# Exploring a nanobody interface with OBP17

The target is odorant binding protein OBP17 from Cecidomyiini: MNGMKGLLIFAVLLNCFNGIYSSLSVEELTQMMTSFRVQCQAQTGASDDLIDGINVGQFPRDQNLMCYINCLLTMMRMIRKGKFNSELAVKNINMFLPEFMREEWLRGVAACKDHGEDIVDQCERIYSKIECFSRNNEHFIFP

The starting nanobody, numbered sequentially along its chain, is: DVQLQASGGGSVQAGGSLRLSCVASQNLLSIFRMGWYRQVPGSQRERVALIHKSATNYAGSVEGRFTISRDNAKNSIYLQMNNLKPEDSAVYYCRAFYNGLYWGQGTQVTVSS

Modelled complex:
């Protein structure tokens, strides 16, 4: 683990231990998500244009983009054993997300947790859920 | 607090053009998803166009006729509306999506036959 990246991840974990009552600030969330974007773009080759399109509701079936989204959710600890884990997602939303975002994000999880379960490819399955999630969350934004 | 100020509405004949502007009180455009919405009395606001960085998306009813754009130096987004139709008549609002919902005051667009 790189020293700077490890320190950021370690700081997030320390917030969990020291004060289960503190969430990430918008600045801290942005810095963490920017780090995840760098790592996930490097792993998948997803283009900037396609990634930015997610935030305006564009969901093309590009394999690199779909696996980029899967990579992001894995880093956000919302995937277990290759599947979206709604209990883990709810826990992390309540612990880390800024409070003003939580209600809509939790509503999105509840609406979309079973979406696309028949899809075999993991990247495509996760991507389908995130597309569903984007339609159920006005504060939807991905790095 | 973020303040958004929309302007550029008016009356125009069908087939005409208008350009709406929305100025933000802070430098938000490089970070925030922003958009244009419109509302006819008695209806919910409907999404017209979204922009985030260089990415855009349009409602089907306006695609090919409307263009959303931004100017970071002026903290502004714009909506160029071409080939206007009577059904485009509405109050138009700009919106920013950051740590809350931020709406500009609306600007009236009226398109006559």
């Amino acid at each position: 683990m790189n020293g700077m990246k490890g320190l950021l991840i370690f700081a997030v974990l320390l917030n969990c231990f020291n004060g289960i009552y503190s969430s990430l600030s918008v600045e801290e969330l942005t810095q963490m998500m920017t780090s995840f974007r760098v790592q996930c773009q490097a792993q998948t080759g997803a283009s900037d244009d396609l990634i930015d399109g997610i935030n305006v509701g564009q969901f093309p079936r590009d394999q690199n983009l779909m696996c980029y989204i899967n990579c992001l959710l894995t880093m956000m600890r919302m995937i277990r054993k290759g599947k979206f884990n709604s209990e883990l997602a709810v826990k992390n939303i309540n612990m880390f997300l800024p409070e003003f975002m939580r209600e809509e994000w939790l509503r999105g999880v509840a609406a979309c947790k079973d979406h696309g379960e028949d899809i075999v490819d993991q990247c495509e399955r996760i991507y389908s859920k995130i597309e569903c999630f984007s339609r159920n969350n006005e504060h939807f934004i991905f790095p | 607090d973020v303040q958004l100020q929309a302007s550029g509405g008016g009356s125009v004949q069908a087939g005409g053009s208008l350009r709406l502007s929305c100025v933000a009180s802070q430098n938000l455009l490089s970070i925030f998803r922003m958009g244009w919405y419109r509302q006819v009395p008695g209806s919910q606001r409907e999404r017209v166009a979204l922009i985030h960085k260089s990415a855009t998306n349009y409602a089907g009813s306006v695609e090919g006729r409307f263009t959303i754009s931004r100017d970071n130096a002026k903290n502004s987004i714009y909506l160029q509306m071409n080939n206007l139709k009577p059904e485009d008549s509405a109050v138009y609002y700009c919106r920013a999506f950051y740590n809350g919902l931020y709406w500009g005051q609306g600007t009236q667009v009226t398109v006559s036959s």

Every structure and binding change here comes from a computational model that judges predicted interfaces, and none is measured.

## Position 52 in CDR2

The first design swaps His52→Gln in the nanobody, and what this produces is tighter predicted binding. Glutamine rests against the target's Asn55, just as histidine does. The gains appear elsewhere: the binder's Phe32 now meets target Asn55 and Ile141, and its Asn57 reaches target Gln58. The more flexible side chain may let its neighbors settle closer. This design becomes the incumbent, the best so far and the base for the next swap.

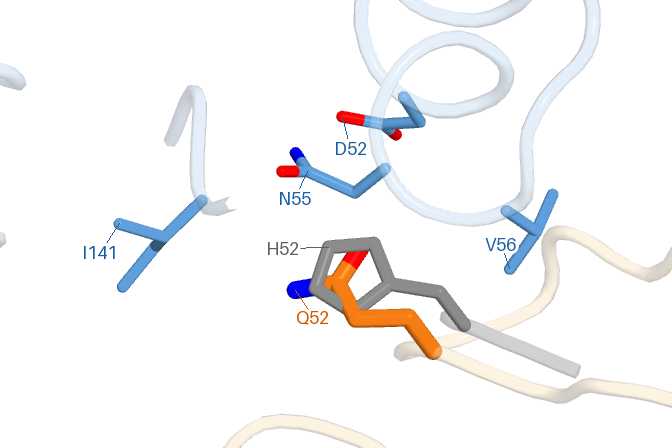
His52→Gln, with the old side chain in gray, the new one in orange, and target Asp52, Asn55, Val56 and Ile141 in blue. Here and below, any dashes link polar atoms that lie close in one sampled model; the text goes by what most predictions agree on, which may be fewer bonds.

## The CDR3 loop

With Tyr98→Asn, the modelled interaction with the target benefits. The tyrosine only grazes target Val26 and Phe100, and asparagine has no lasting contact at all. Next door, however, the binder's Asn99 gains a hydrogen bond to the backbone of target Val26. Removing a bulky, underused ring plausibly gives the loop room to make that bond. Asn98 joins Gln52 in the incumbent.

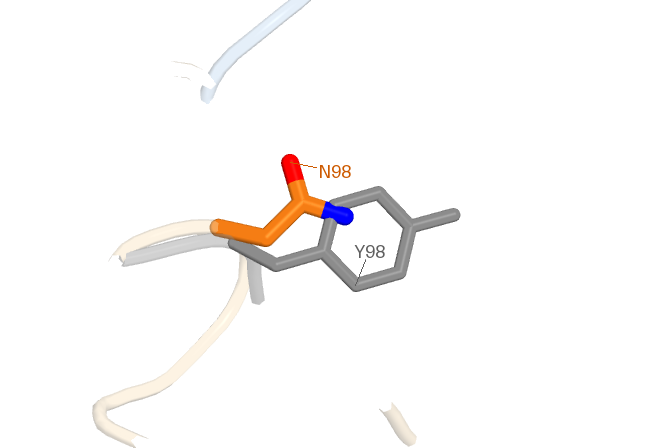
Tyr98→Asn, with no target residue near enough to be drawn.

In the Asn99→Tyr + Leu101→Phe design, the predicted interaction is greatly weakened. Tyr99 still touches target Val26 but lacks the asparagine's hydrogen bond, while Phe101 simply takes over leucine's contact with target His139. The binder's Phe32, Ala55 and Asn57 also lose contacts. The larger rings may disturb the overall fit, though neither can be blamed alone. The incumbent stays.

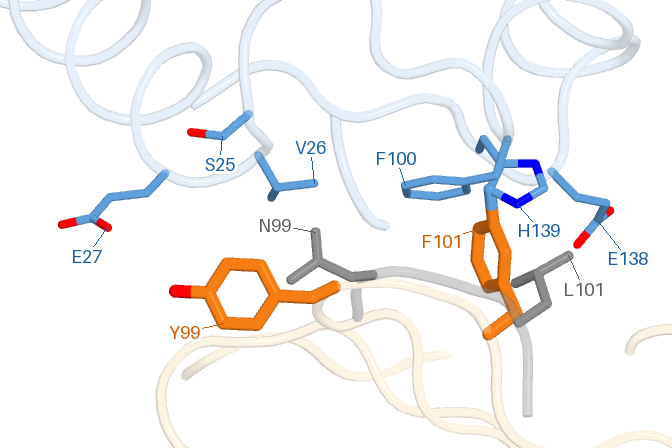
Asn99→Tyr + Leu101→Phe beside target Ser25, Val26, Glu27, Phe100, Glu138 and His139.

## CDR3 and its neighboring loops

What Ala55→Tyr + Gly100→Phe produces is much weaker computed binding. In the incumbent, Ala55 of CDR2 nestles against target Asp52 and Val56, and Gly100 of CDR3 brushes the target's Phe100. The variant cannot be placed reliably on the target, so its contacts are unknown. Crowding by the new rings is one possible cause, and losing glycine's backbone freedom is another. Neither swap is kept.

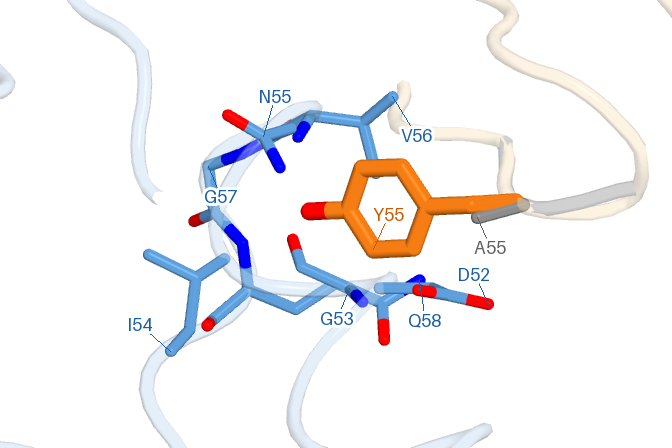
Ala55→Tyr, laid onto the earlier design's pose, with the target stretch from Asp52 to Gln58.

The predicted interaction between the target and the Phe32→Glu + Asn98→Asp design suffers badly. Phe32 in CDR1 ordinarily lies against target Asn55 and Ile141, whereas Asn98 has no steady partner. No trustworthy arrangement emerges after the swaps. Putting a carboxylate beside a greasy isoleucine is likely to be costly, but the charge added at position 98 could matter too. Both swaps are dropped.

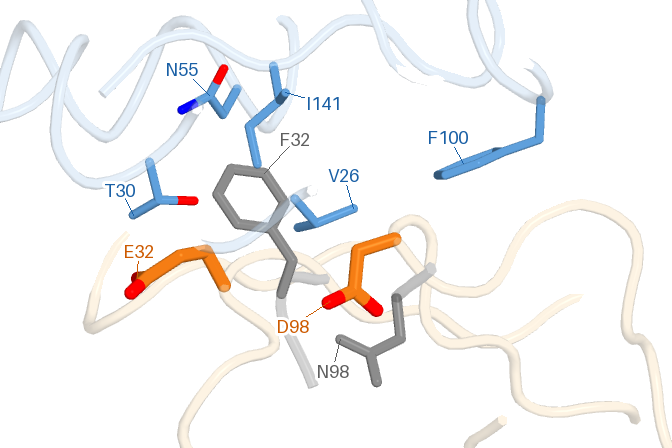
Phe32→Glu + Asn98→Asp with target Val26, Thr30, Asn55, Phe100 and Ile141.

In the Arg33→Met + Leu101→Gly design, modelled binding is sharply weakened. The incumbent's Arg33, in CDR1, hydrogen bonds to the backbone of target Asn55 and Phe140, while its Leu101 leans on target His139. Methionine's side chain cannot donate those bonds, and glycine has no side chain to fill leucine's place. Either loss could contribute, but the model again finds no dependable placement to inspect. The incumbent holds.

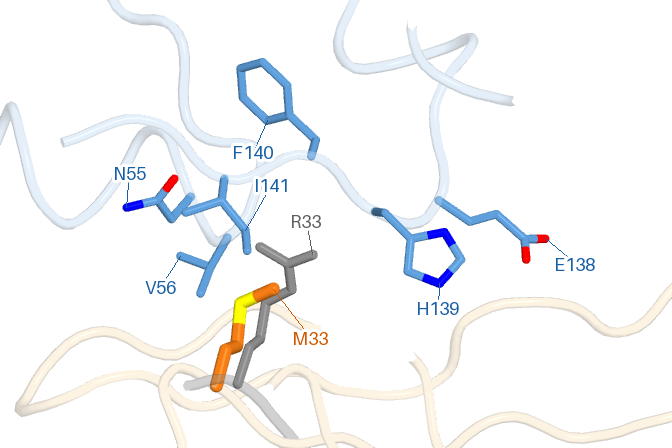
Arg33→Met near target Asn55, Val56 and the loop from Glu138 to Ile141.

## Positions 101 and 97 in CDR3

Leu101→Asp on its own produces weaker predicted binding. Locally the swap looks attractive: aspartate keeps leucine's contact with target His139, adds a hydrogen bond to it and reaches target Phe100. But the nanobody shifts. Its Phe32 leaves target Asn55 and Ile141, and its Asn99 loses the bond to the backbone of target Val26. The new contacts apparently fail to repay those losses, so Leu101 stays.

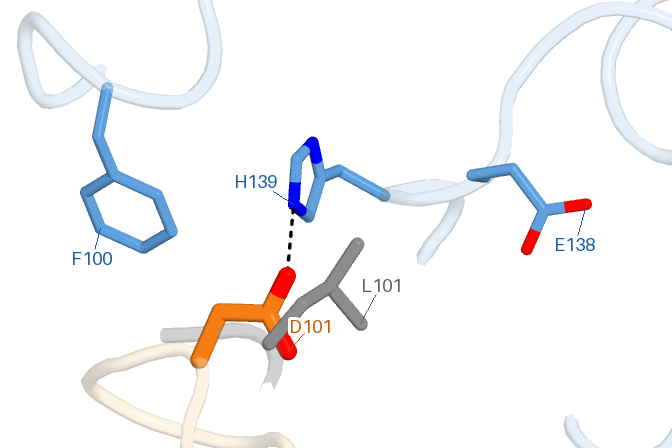
Leu101→Asp beside target Phe100, Glu138 and His139.

With Phe97→Leu, the computed interaction suffers heavily. The binder's Phe97 sits in a largely hydrophobic patch formed by target Phe100, Met101, His139 and Ile141. Leucine retains His139 and Ile141 and picks up target Val26, but lets go of Phe100 and Met101. Nearby, the binder's Phe32 trades target Asn55 and Ile141 for Glu27, and a new hydrogen bond from its Arg95 to target His139 does not rescue the design. Being greasy seems insufficient here, perhaps because only a broad ring spans the patch. Phe97 is retained.

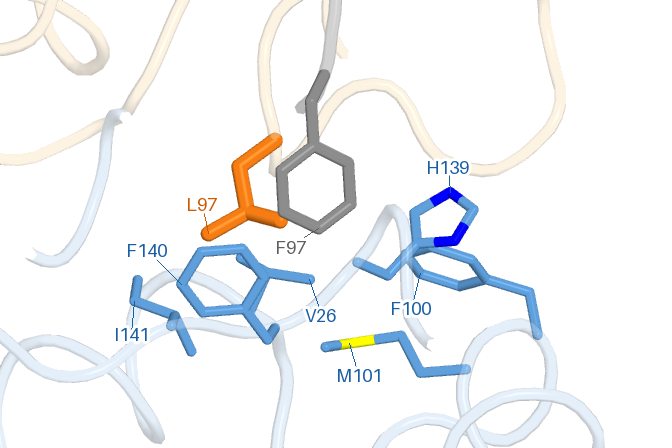
Phe97→Leu among target Val26, Phe100, Met101, His139, Phe140 and Ile141.

## CDR2 and the surrounding interface

In the Gln52→Lys + Phe97→Leu design, the predicted interaction is severely weakened. Leu97 again misses target Phe100 and Met101. Lys52 keeps glutamine's contact with target Asn55 and adds Asp52, but brings a positive charge close to the target's Arg37. The binder's Arg33 also loses its bond to the backbone of target Phe140. Since Leu97 is already very costly alone, this says little about lysine itself. The incumbent is unchanged.

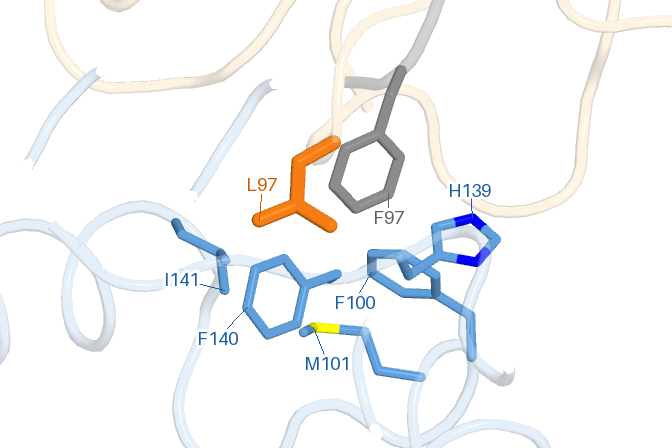
Phe97→Leu with target Phe100, Met101, His139, Phe140 and Ile141.

What Gln52→His + Thr56→Ile produces is tighter modelled binding. The restored histidine touches target Asp52 as well as Asn55. Ile56 keeps threonine's hydrogen bond to target Gln58, which runs through the binder's backbone and so can survive a change of side chain. Meanwhile, a salt bridge between the binder's Arg47 and target Glu138 disappears. These contacts do not clearly explain the gain. Glutamine's earlier advantage over histidine hints that Ile56 contributes, but it is not tested alone. Both swaps enter the incumbent, alongside Asn98.

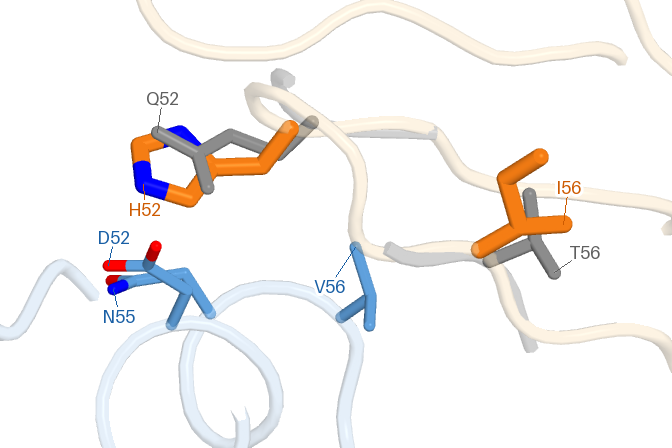
Gln52→His + Thr56→Ile near target Asp52, Asn55 and Val56.

## Position 33 in CDR1

The expected interaction between the target and the Arg33→Leu design suffers. Arginine's hydrogen bonds to the backbone of target Asn55 and Phe140 give way to faint contact with Asn55 and Val56. The salt bridge from the binder's Arg95 to target Glu138 goes too. This suggests that the position needs a long hydrogen bond donor to link separate stretches of target backbone, a job leucine cannot do. Arg33 remains.

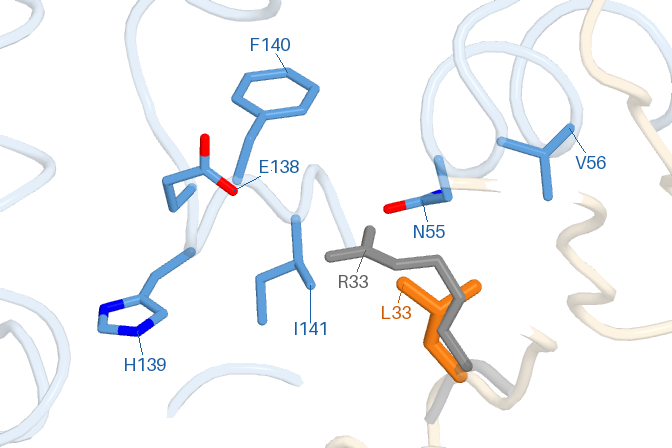
Arg33→Leu facing target Asn55, Val56 and Glu138 through Ile141.

## Positions 56 and 57 in CDR2

In the Ile56→Val design, predicted binding is essentially preserved. The backbone hydrogen bond to target Gln58 persists, as it does with threonine and isoleucine. Elsewhere, the binder's Arg33 and Arg47 gain polar contacts with target Glu138, while its Ala55 parts from the target's Val56. Either branched hydrophobic side chain seems acceptable, and with no clear gain the incumbent keeps Ile56.

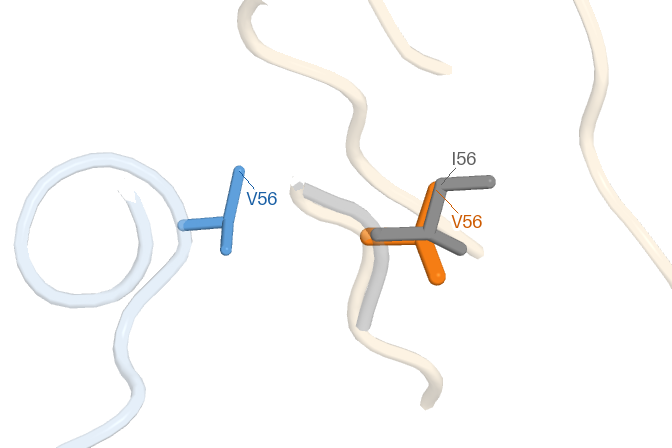
The binder's Ile56→Val swap beside the target's own Val56.

Asn57→Ser produces roughly unaltered computed binding. Serine reproduces asparagine's hydrogen bond to the backbone of target Val56 and its close fit against Val56 and Gln58. A smaller polar residue appears able to do the same work. The incumbent keeps Asn57.

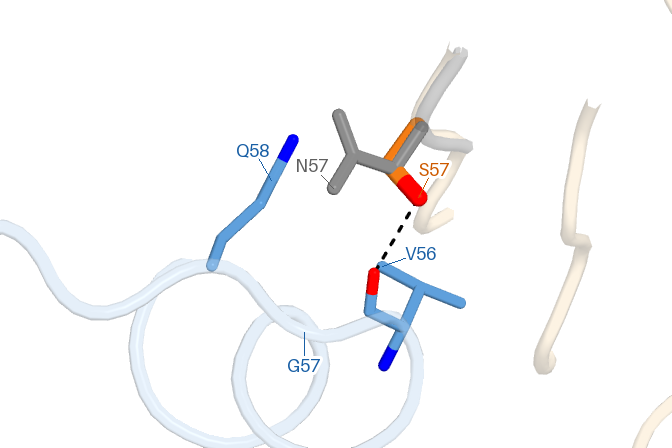
Asn57→Ser alongside target Val56, Gly57 and Gln58.

## Around the target's Ile141 and Asn55

With Phe97→Asn, the modelled interaction suffers greatly. In this incumbent, the ring contacts target Val26, Phe100, Met101, His139 and Ile141. Asparagine only skims that surface and misses Met101 altogether. The binder's Phe32 also comes away from target Asn55 and Ile141, although its His52 gains a hydrogen bond to Asn55. A small polar amide seems a poor match for this patch, and together with the leucine result it points to a need for aromatic bulk. The swap is discarded.

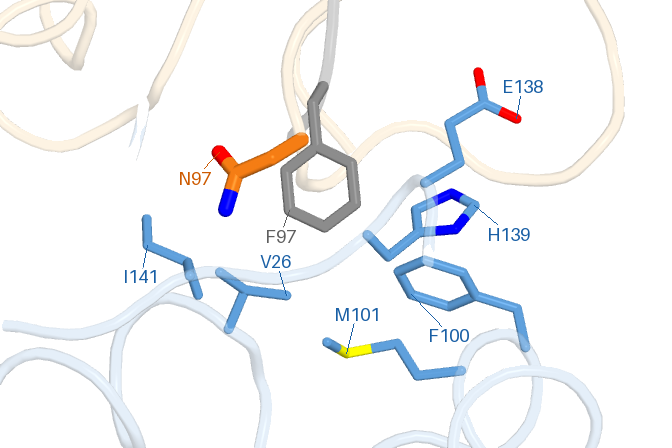
Phe97→Asn among target Val26, Phe100, Met101, Glu138, His139 and Ile141.

In the Phe32→Met + Lys53→Tyr design, the predicted interaction is much weakened. Methionine holds none of the ring's contacts with target Val26, Asn55 and Ile141. In CDR2, tyrosine removes a positive charge near target Arg37, but replaces lysine's salt bridge to target Asp52 with a glancing touch. The binder's Asn99 also loses its contact with target Ser25 and its bond to Val26. Either swap could account for the decline, and neither is carried forward.

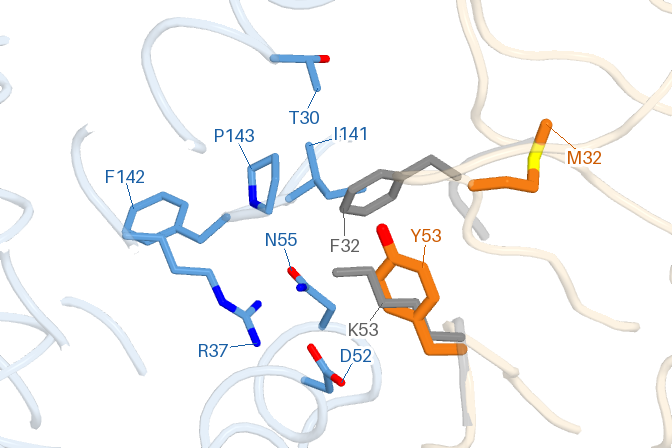
Phe32→Met + Lys53→Tyr with target residues including Thr30, Arg37, Asp52, Asn55 and Ile141.

What Arg33→Lys + Asn57→Asp produces is far weaker predicted binding. Lysine keeps arginine's hydrogen bonds to the backbone of target Asn55 and Phe140. Asp57 still touches target Val56 but loses the bond to its backbone and the contact with Gln58, perhaps because a carboxylate cannot donate a hydrogen bond as asparagine and serine can. Farther off, the binder's Phe97 separates from target Phe100, Met101 and His139. The swaps' effects cannot be untangled, and the incumbent stands.

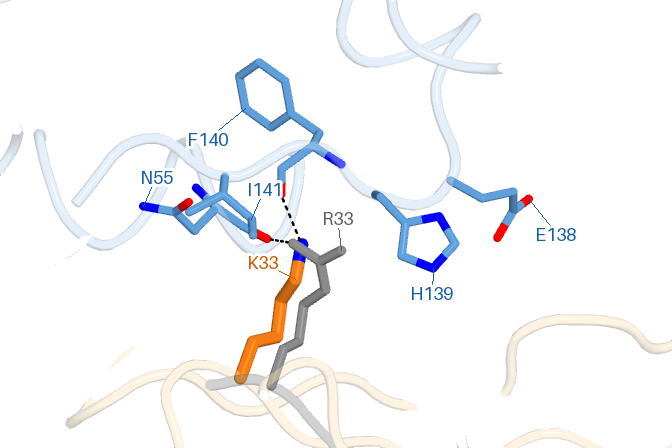
Arg33→Lys near target Asn55 and Glu138 through Ile141.

## The whole interface

The best design overall comes from the Gln52→His + Thr56→Ile step. Because position 52 returns to histidine, it differs from the start only by Thr56→Ile + Tyr98→Asn. It is predicted to bind far better than the starting nanobody, and its interface is modelled with confidence.

Its sequence is: DVQLQASGGGSVQAGGSLRLSCVASQNLLSIFRMGWYRQVPGSQRERVALIHKSAINYAGSVEGRFTISRDNAKNSIYLQMNNLKPEDSAVYYCRAFNNGLYWGQGTQVTVSS

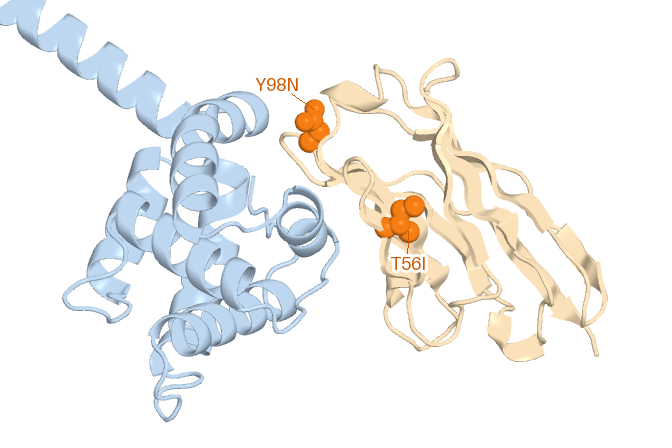
The final complex, with the target in pale blue, the binder in pale orange and the side chains changed from the start, Ile56 and Asn98, as orange spheres.

## What OBP17 wants from a binder

The predictions favor an aromatic core. The clearest case is the binder's Phe97, which spans target Val26, Phe100, Met101, His139 and Ile141, and which neither leucine nor asparagine can replace. Phe32 appears to extend that core toward target Asn55, though it is only changed in paired swaps.

Around the core, the predictions favor hydrogen bond donors that meet the target's backbone: a long Arg33 for target Asn55 and Phe140, a compact asparagine or serine at 57 for target Val56, and Asn99 for target Val26. The best design also keeps salt bridges from Lys53 to target Asp52 and from Arg95 to target Glu138, with Leu101 against target His139.

The room for predicted improvement lies at side chains that do little directly, with asparagine preferred to tyrosine at 98, and isoleucine or valine at 56 in company with His52. The models argue against giving up the ring at 97, a nonpolar residue at 33 and aspartate at 101. More tentatively, paired swaps warn against new rings at 55 and 99 through 101, and against acids at 32, 57 and 98. A new local contact is worth little if the rest of the interface comes loose to make it.